# Swapping side chains on a minibinder for an oomycete SPX domain

A glutamine flanked by phenylalanine, methionine and tyrosine was the most distinctive residue of this site, a polar spot on a largely greasy helical face. It belonged to the target, an SPX domain-containing protein from Oomycota, of which the sequence here may be just one domain.

Target sequence: MKFGKVLQQSIELSSTDWEHSWVNYKQLKRIIKDCAHVSKHDKLKKEKLEANKLQNGNNDTIRQSPDELNFFRTVRAEMAKITQLFMKEQSRYGVSVAEIDAEFKLVQAELDTNQATKTSIMGGCVSLFKEMLLLENFALINYCGISKVD

Starting binder, 65 residues: MTFKEFIKKLLRKLISQQEKLIEIKSEEVELMKKRGADPEDVQEDKNNIDSMQATVNKYKERLKN

Computed backbone of the complex, before any changes:
């Protein structure tokens, strides 16, 4: 499965702090297959019944199932999990940006700051930007998984 | 690129990421509404989106400084 392989590779390359927040794509696919399997079974029963009912003149339509309601609940739960992690990390990044900005303003106000200190501050900026890109990739992959099953 | 410009680049990245998530979440909420999701759940999700937008506006104000 192309997406499932991309998801697994992304998990293996990502931060272990996020390990428990990745979308449970296998569970979502299983729920979808169960919904489709029940629907096929109901369609087969309905086709048999409609053949008999055409002699008697009746038609029925298959509507919702408890499995579809469980799917919506599961999708909302997975989306909430992913969103909660994203918002937590975004808040942390906002604080980090403010801390780096404040640190640089102090360094800029002092004339005897060495080059190692300035390099360290810039390294922090680069590292934070890399973390932001990783979080963006996390969000896109996880929401792509939700979109595929929805 | 000056340090000030790089800090603004970081802020613009935060804004961009959150706006993309707001867009994705908004589309999912509208889809669930169309498919008959509980109106209270839909409203809760919309309130969460509004909170996310407030955070974006806070970052945009920081860009002006």
């Amino acid at each position: 499965m192309k997406f499932g392989k991309v998801l697994q590779q992304s998990i293996e390359l990502s931060s272990t702090d996020w390990e428990h927040s990745w979308v449970n794509y296998k569970q979502l696919k299983r729920i979808i297959k169960d919904c489709a399997h029940v629907s096929k079974h109901d369609k087969l029963k309905k086709e048999k019944l409609e053949a008999n009912k055409l002699q008697n003149g009746n038609n029925d339509t298959i509507r919702q199932s408890p499995d579809e309601l469980n799917f919506f609940r599961t999708v909302r739960a997975e989306m909430a999990k992913i969103t909660q992690l994203f918002m937590k990390e975004q808040s942390r990044y906002g604080v980090s940006v403010a801390e780096i900005d404040a640190e640089f303003k102090l360094v800029q106000a002092e004339l005897d700051t060495n080059q190692a200190t300035k390099t360290s501050i810039m390294g922090g900026c680069v590292s934070l930007f890399k973390e932001m890109l990783l979080l963006e990739n996390f969000a896109l992959i996880n929401y792509c998984g939700i979109s595929k099953v929805d | 690129m000056t340090f000030k410009e790089f800090i603004k680049k970081l802020l613009r990245k935060l804004i961009s990421q959150q706006e993309k998530l707001i867009e994705i979440k908004s589309e999912e909420v509208e889809l669930m509404k169309k498919r008959g999701a509980d109106p209270e759940d839909v409203q809760e999700d919309k309130n969460n989106i509004d909170s996310m937008q407030a955070t974006v506006n806070k970052y945009k104000e920081r860009l002006k400084n």

Every structure and every effect on binding described here was predicted by computation, not measured.

The binder's first helix lay along the site, from target Phe104 at one end to target Phe72 and Asp150 at the other, passing target Gln90 midway. Its second helix offered acidic side chains to target Arg76. Each step modified the working design, meaning the best sequence so far, and every swap was on the binder.

## Around target Asp150, Met79 and Gln90

Step 1 was p.Leu31Phe, at a leucine that only grazed target Asp150. Predicted binding was essentially unchanged. The ring settled against Asp150 and binder Ala37 reached target Phe72, but the extra contact brought no clear advantage, so leucine stayed.

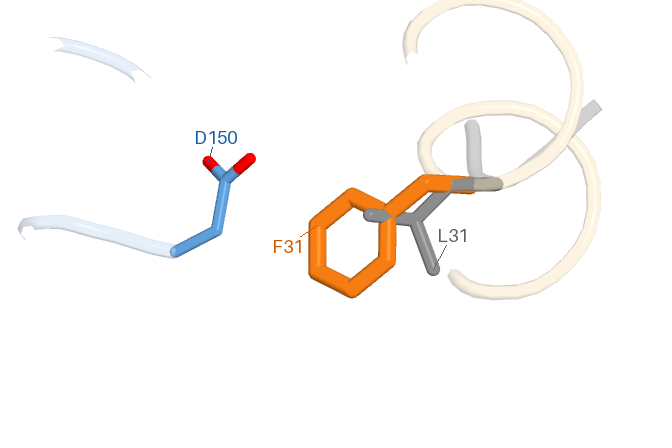
Binder p.Leu31Phe, with the old side chain in gray, the new one in orange and target Asp150 in blue. These views use one predicted model apiece and draw its polar contacts as dashes; the description keeps to bonds found in a majority of the models.

Step 2, p.Glu28Asp, shortened a glutamate that rested on target Met79, close to the like charge of target Asp150. The swap was computed to be unfavorable and was dropped. Aspartate held no steady contact, and elsewhere the salt bridge from binder Glu44 to target Arg76 disappeared. The shorter side chain probably could not reach Met79.

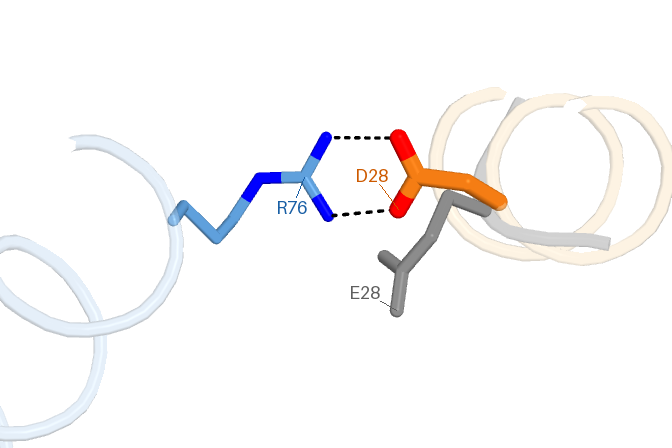
The p.Glu28Asp swap and target Arg76, with the old binder laid onto the new pose.

Step 3 combined p.Gln17Phe + p.Lys25His. Gln17 had nestled among target Phe86, Met132 and Glu136, hydrogen bonding to target Gln90 and the Met132 backbone, while Lys25 had leaned on target Met79. Predicted binding was greatly reduced, and the pair was discarded. The binder could no longer be placed with confidence, leaving its new contacts unknown. Phenylalanine cannot make glutamine's hydrogen bonds, which was a plausible cause, although the histidine may have contributed.

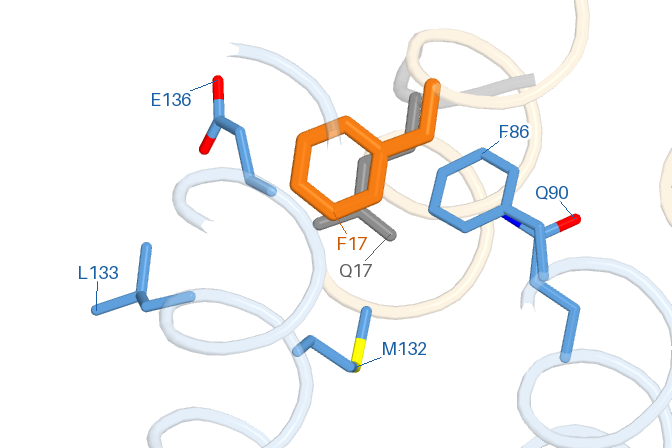
The p.Gln17Phe swap with target Phe86, Gln90, Met132, Leu133 and Glu136.

Step 4, p.Glu28Tyr, returned to the glutamate lying on target Met79 near Asp150. Predicted affinity was higher, and this became the working design. Tyrosine kept the Met79 contact, binder Arg35 gained a hydrogen bond to the backbone of target Val149, and binder Ala37 met target Phe72, though some packing elsewhere was lost. The likely lesson of position 28 was to keep enough reach for the methionine while removing a negative charge near the target's aspartate.

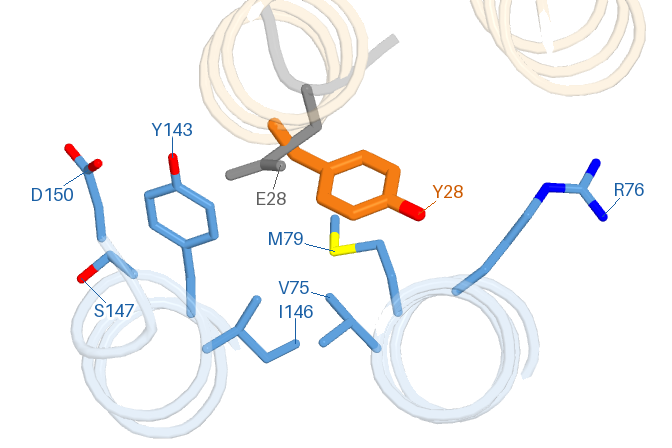
The p.Glu28Tyr swap amid target residues including Val75, Met79, Tyr143 and Asp150.

Step 5 introduced p.Lys20Leu + p.Leu31Lys. Lys20 had been just brushing target Leu140, and Leu31 by now lay against target Asp150. Predicted binding improved, and both swaps were carried forward. Leu20 packed against target Glu136 and Leu140, while Lys31 lightly touched target Tyr143, Ser147 and Asp150. Leucine beside a leucine and a positive charge near an acid both made chemical sense, but neither swap was tested alone.

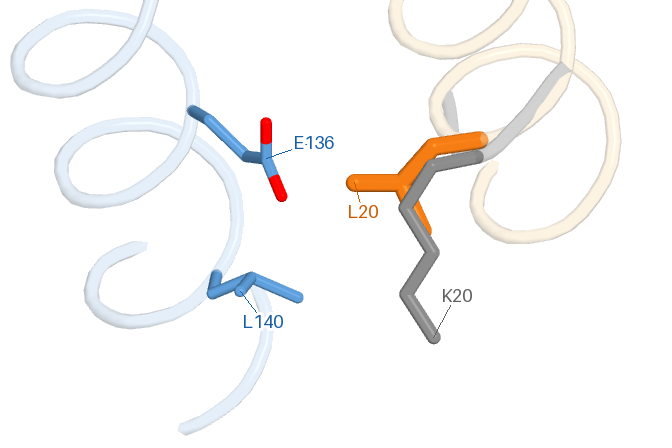
The p.Lys20Leu swap beside target Glu136 and Leu140.

## From target Cys125 to the middle of the site

In step 6, p.Phe6Thr removed a ring that covered target Met122 and Cys125. The change was predicted to be neutral and was not kept. Threonine touched target Phe104 and Cys125, and binder Phe3 and Ile7 found new partners nearby, which may have offset the missing bulk.

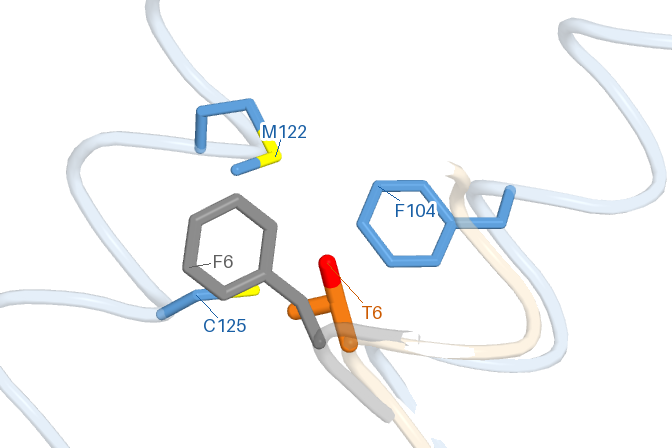
The p.Phe6Thr swap with target Phe104, Met122 and Cys125.

Step 7, p.Lys25Leu, replaced the lysine lying against target Met79. Predicted affinity hardly moved, so lysine remained. Leucine made the same contact, suggesting that a hydrocarbon chain was enough for it. Binder Leu21 gained packing on target Tyr143, while binder Leu20 lost its own on target Glu136 and Leu140.

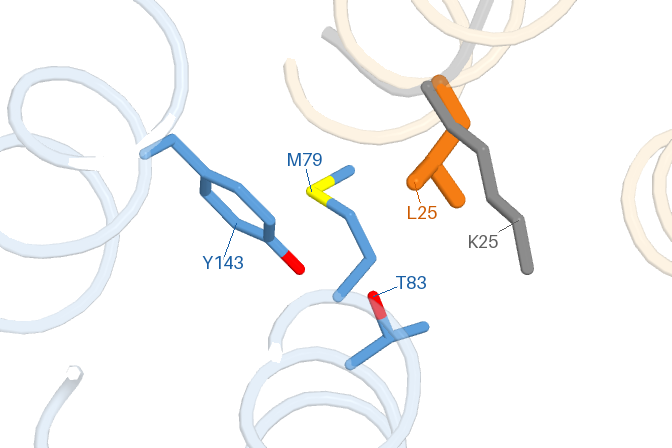
The p.Lys25Leu swap near target Met79, Thr83 and Tyr143.

Step 8 was p.Asn48Gln, at a second-helix position with no lasting target contact. The variant was about level by the score and was set aside. The longer amide only skimmed target Thr83 and Met87. Binder Lys31 gained a salt bridge to target Asp150 as binder Gln18 left Met87, possibly an even trade.

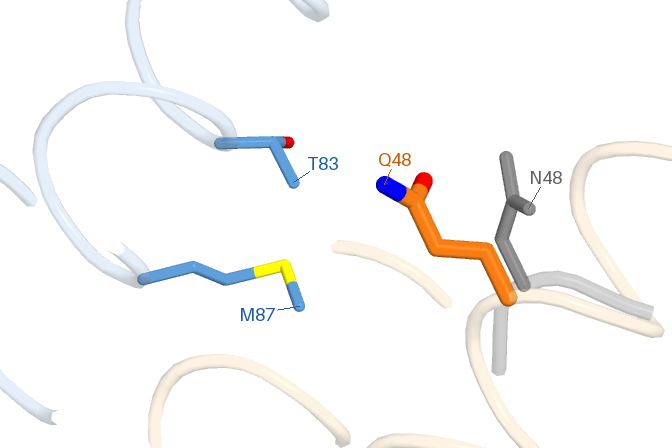
The p.Asn48Gln swap with target Thr83 and Met87.

Step 9, p.Leu10Met, altered a leucine surrounded by target Val97, Cys125, Leu128, Phe129 and Met132. Predicted binding stayed about the same, and leucine was retained. Methionine kept these partners except Phe129, so this hydrophobic patch appeared to accept another nonpolar chain of similar size.

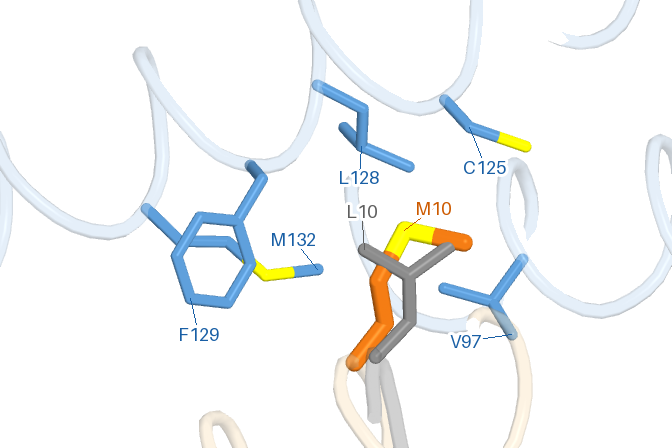
The p.Leu10Met swap among target Val97, Cys125, Leu128, Phe129 and Met132.

Step 10 paired p.Leu10Phe + p.Gln17Ile. Leu10 occupied that same patch, and Gln17 touched target Phe86 and Met132 while hydrogen bonding to Gln90 and the Met132 backbone. The pair was predicted to be strongly deleterious and was rejected. Phe10 reached target Tyr93 but left Cys125 and Phe129, and Ile17 lay against target Phe86 and Glu136 without the hydrogen bonds. As in step 3, suspicion fell on losing Gln17, since covering polar groups without giving them a partner is costly. Still, the bulkier residue at position 10 could have shared the blame.

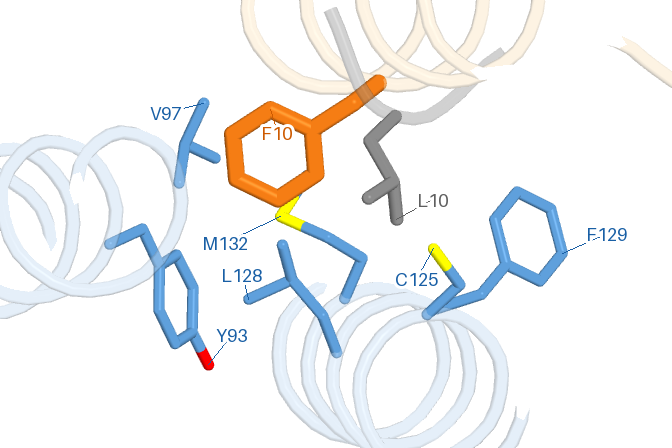
The p.Leu10Phe swap with target Tyr93, Val97, Cys125, Leu128, Phe129 and Met132.

Step 11, p.Phe3Asp, put an acid in place of a ring that contacted target Phe104, Ile121 and Met122. The computed effect was neutral, and the working design kept phenylalanine. Aspartate still touched Phe104 and formed a salt bridge with target Lys118, perhaps compensating for the lost hydrophobic packing.

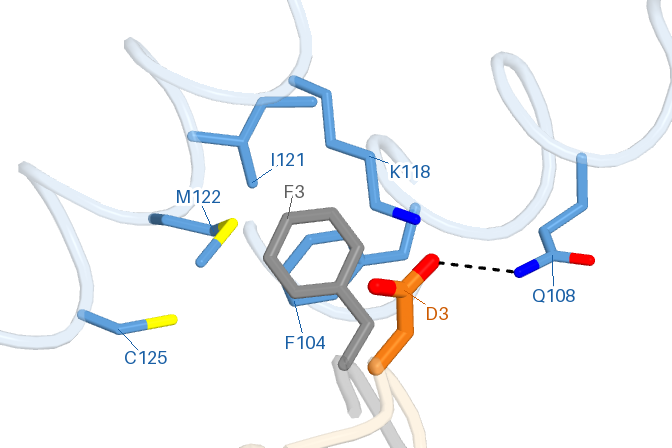
The p.Phe3Asp swap near target residues including Phe104, Lys118, Ile121 and Met122.

## Beside target Tyr143

Step 12 was p.Glu27Asp, at a glutamate that both lay against target Tyr143 and hydrogen bonded to it. Predicted affinity was much the same, so glutamate stayed. Aspartate preserved both interactions, which probably explained why shortening was tolerated here, unlike at position 28.

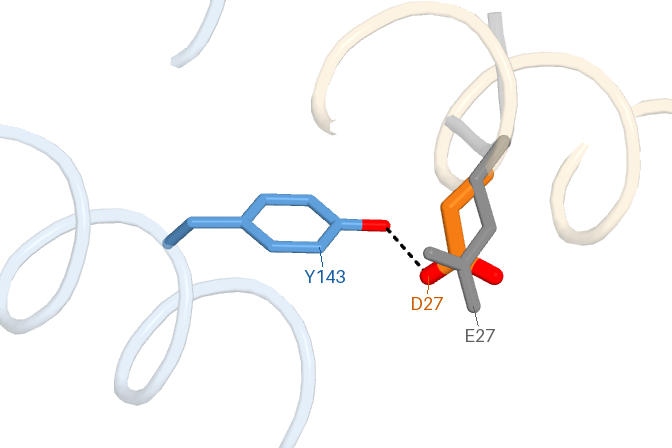
The p.Glu27Asp swap beside target Tyr143.

Step 13, p.Leu20Lys + p.Tyr28Glu, restored two starting residues. Leu20 had been packing against target Glu136 and Leu140, and Tyr28 against target Met79 and Tyr143. The result was inferior by the score and was abandoned. Lys20 scarcely reached Leu140, while Glu28 kept Met79 but lost Tyr143 and again sat near the negative charge of target Asp150. This fitted the readings of steps 4 and 5, without separating the two positions.

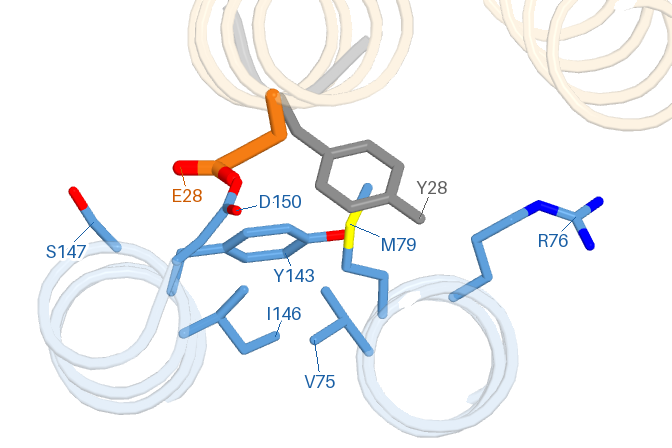
The p.Tyr28Glu swap amid target residues including Met79, Tyr143 and Asp150.

## Along the target helix carrying Val97

Step 14, p.Arg62Asp, reversed the charge of a second-helix residue in glancing contact with target Gly94, Val97 and Ala98. It was predicted to be neutral and went no further. Aspartate made no persistent contact, and there had apparently been little to lose.

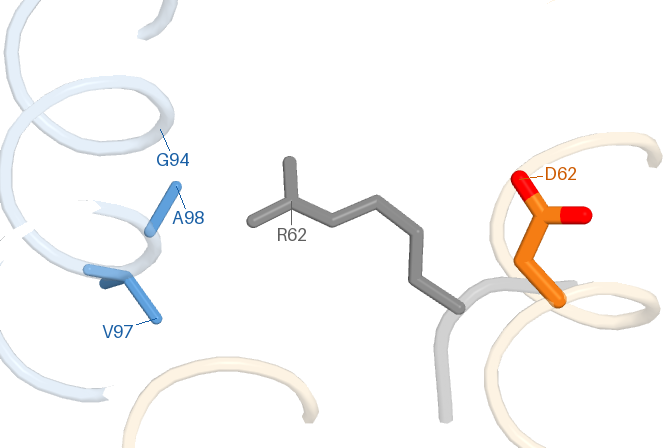
The p.Arg62Asp swap with target Gly94, Val97 and Ala98.

Step 15 brought p.Ile7Arg + p.Glu27Val. Ile7 had rested on target Ile100 and Asp101, and Glu27 had its packing and hydrogen bond with target Tyr143. Predicted binding showed no real change, and neither swap was adopted. Arg7 formed a salt bridge with Asp101 but left Ile100, while Val27 only brushed Tyr143. Gains and losses may have cancelled, or each may have been small.

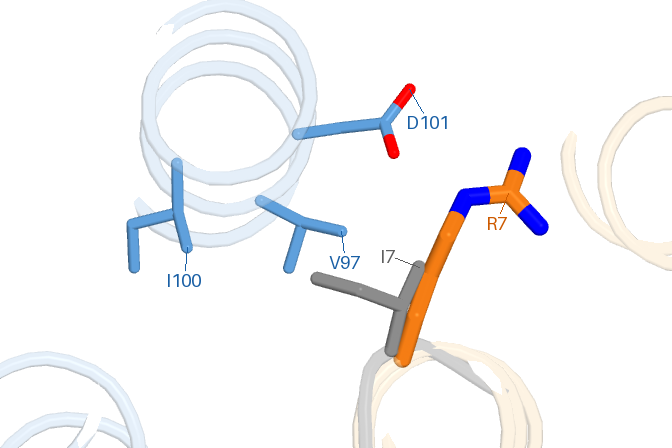
The p.Ile7Arg swap near target Val97, Ile100 and Asp101.

Step 16, p.Leu11Gln, placed an amide where leucine had packed against target Val97. This was predicted to be beneficial and entered the working design. Gln11 itself hardly touched Val97, so its own contacts did not explain the gain. Further along, binder Gln18 and Lys25 gained hydrogen bonds to target Gln90 and Thr83, respectively, while some packing on target Met87 and Leu128 was lost. The helix may have settled a little differently.

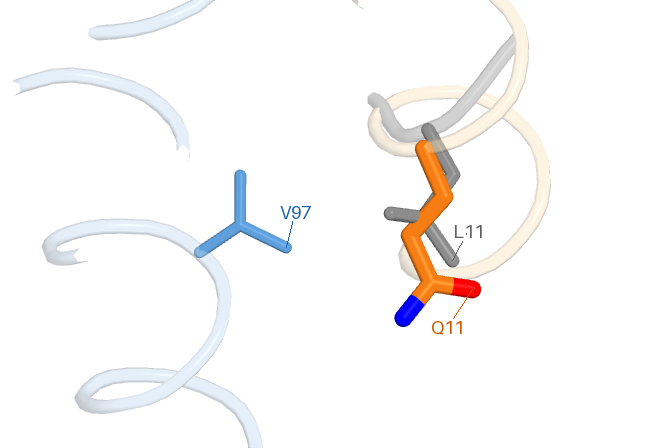
The p.Leu11Gln swap beside target Val97.

Step 17 was p.Leu21Met + p.Tyr59Trp. Leu21 sat on target Phe86 and Met87, whereas Tyr59 by then had no stable target contact. Predicted affinity was about equal, leaving the working design as it was. Met21 contacted target Thr83 and Phe86, and Trp59 grazed target Gln90. Binder Gln18 gave up its hydrogen bond to Gln90 and returned to Met87, so the swaps seemed mainly to redistribute contacts.

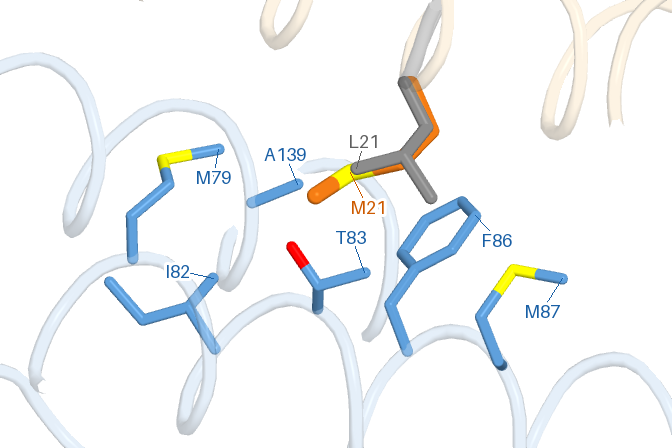
The p.Leu21Met swap among target residues including Thr83, Phe86 and Met87.

## The interface as a whole

The best design was the one from step 16, carrying p.Leu11Gln + p.Lys20Leu + p.Glu28Tyr + p.Leu31Lys. It was far superior to the start by the score, and its interface was predicted with confidence.

Final sequence: MTFKEFIKKLQRKLISQQELLIEIKSEYVEKMKKRGADPEDVQEDKNNIDSMQATVNKYKERLKN

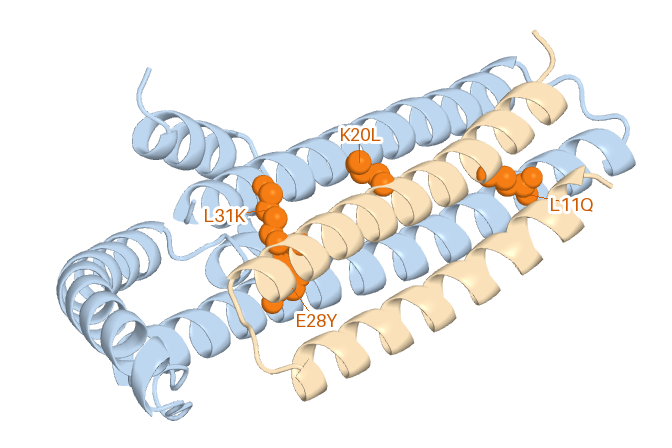
The final complex, with the target in pale blue, the binder in pale orange and side chains that differ from the start as orange spheres.

The predictions favored a helix with a polar center and hydrophobic flanks. Binder Gln17 hydrogen bonded to target Gln90, Glu136 and the Met132 backbone, with binder Gln18 also bonding to Gln90. On one side, binder Leu10 and Leu14 covered the patch around target Met132. On the other, binder Leu20, Leu21, Ile24 and Tyr28 covered target Leu140, Phe86, Tyr143 and Met79. Complementary charges completed that end, with binder Lys31 facing target Asp150 and binder Asp41, Glu44 and Asp45 facing target Arg76.

Among the residues tried, the predictions preferred a large uncharged ring at binder position 28 and glutamine over leucine at 11, while positions 3, 6, 27, 48 and 62 tolerated their swaps. They argued against an acid at 28, especially a short one, and against a hydrophobic replacement for Gln17, although that warning rested on paired swaps alone.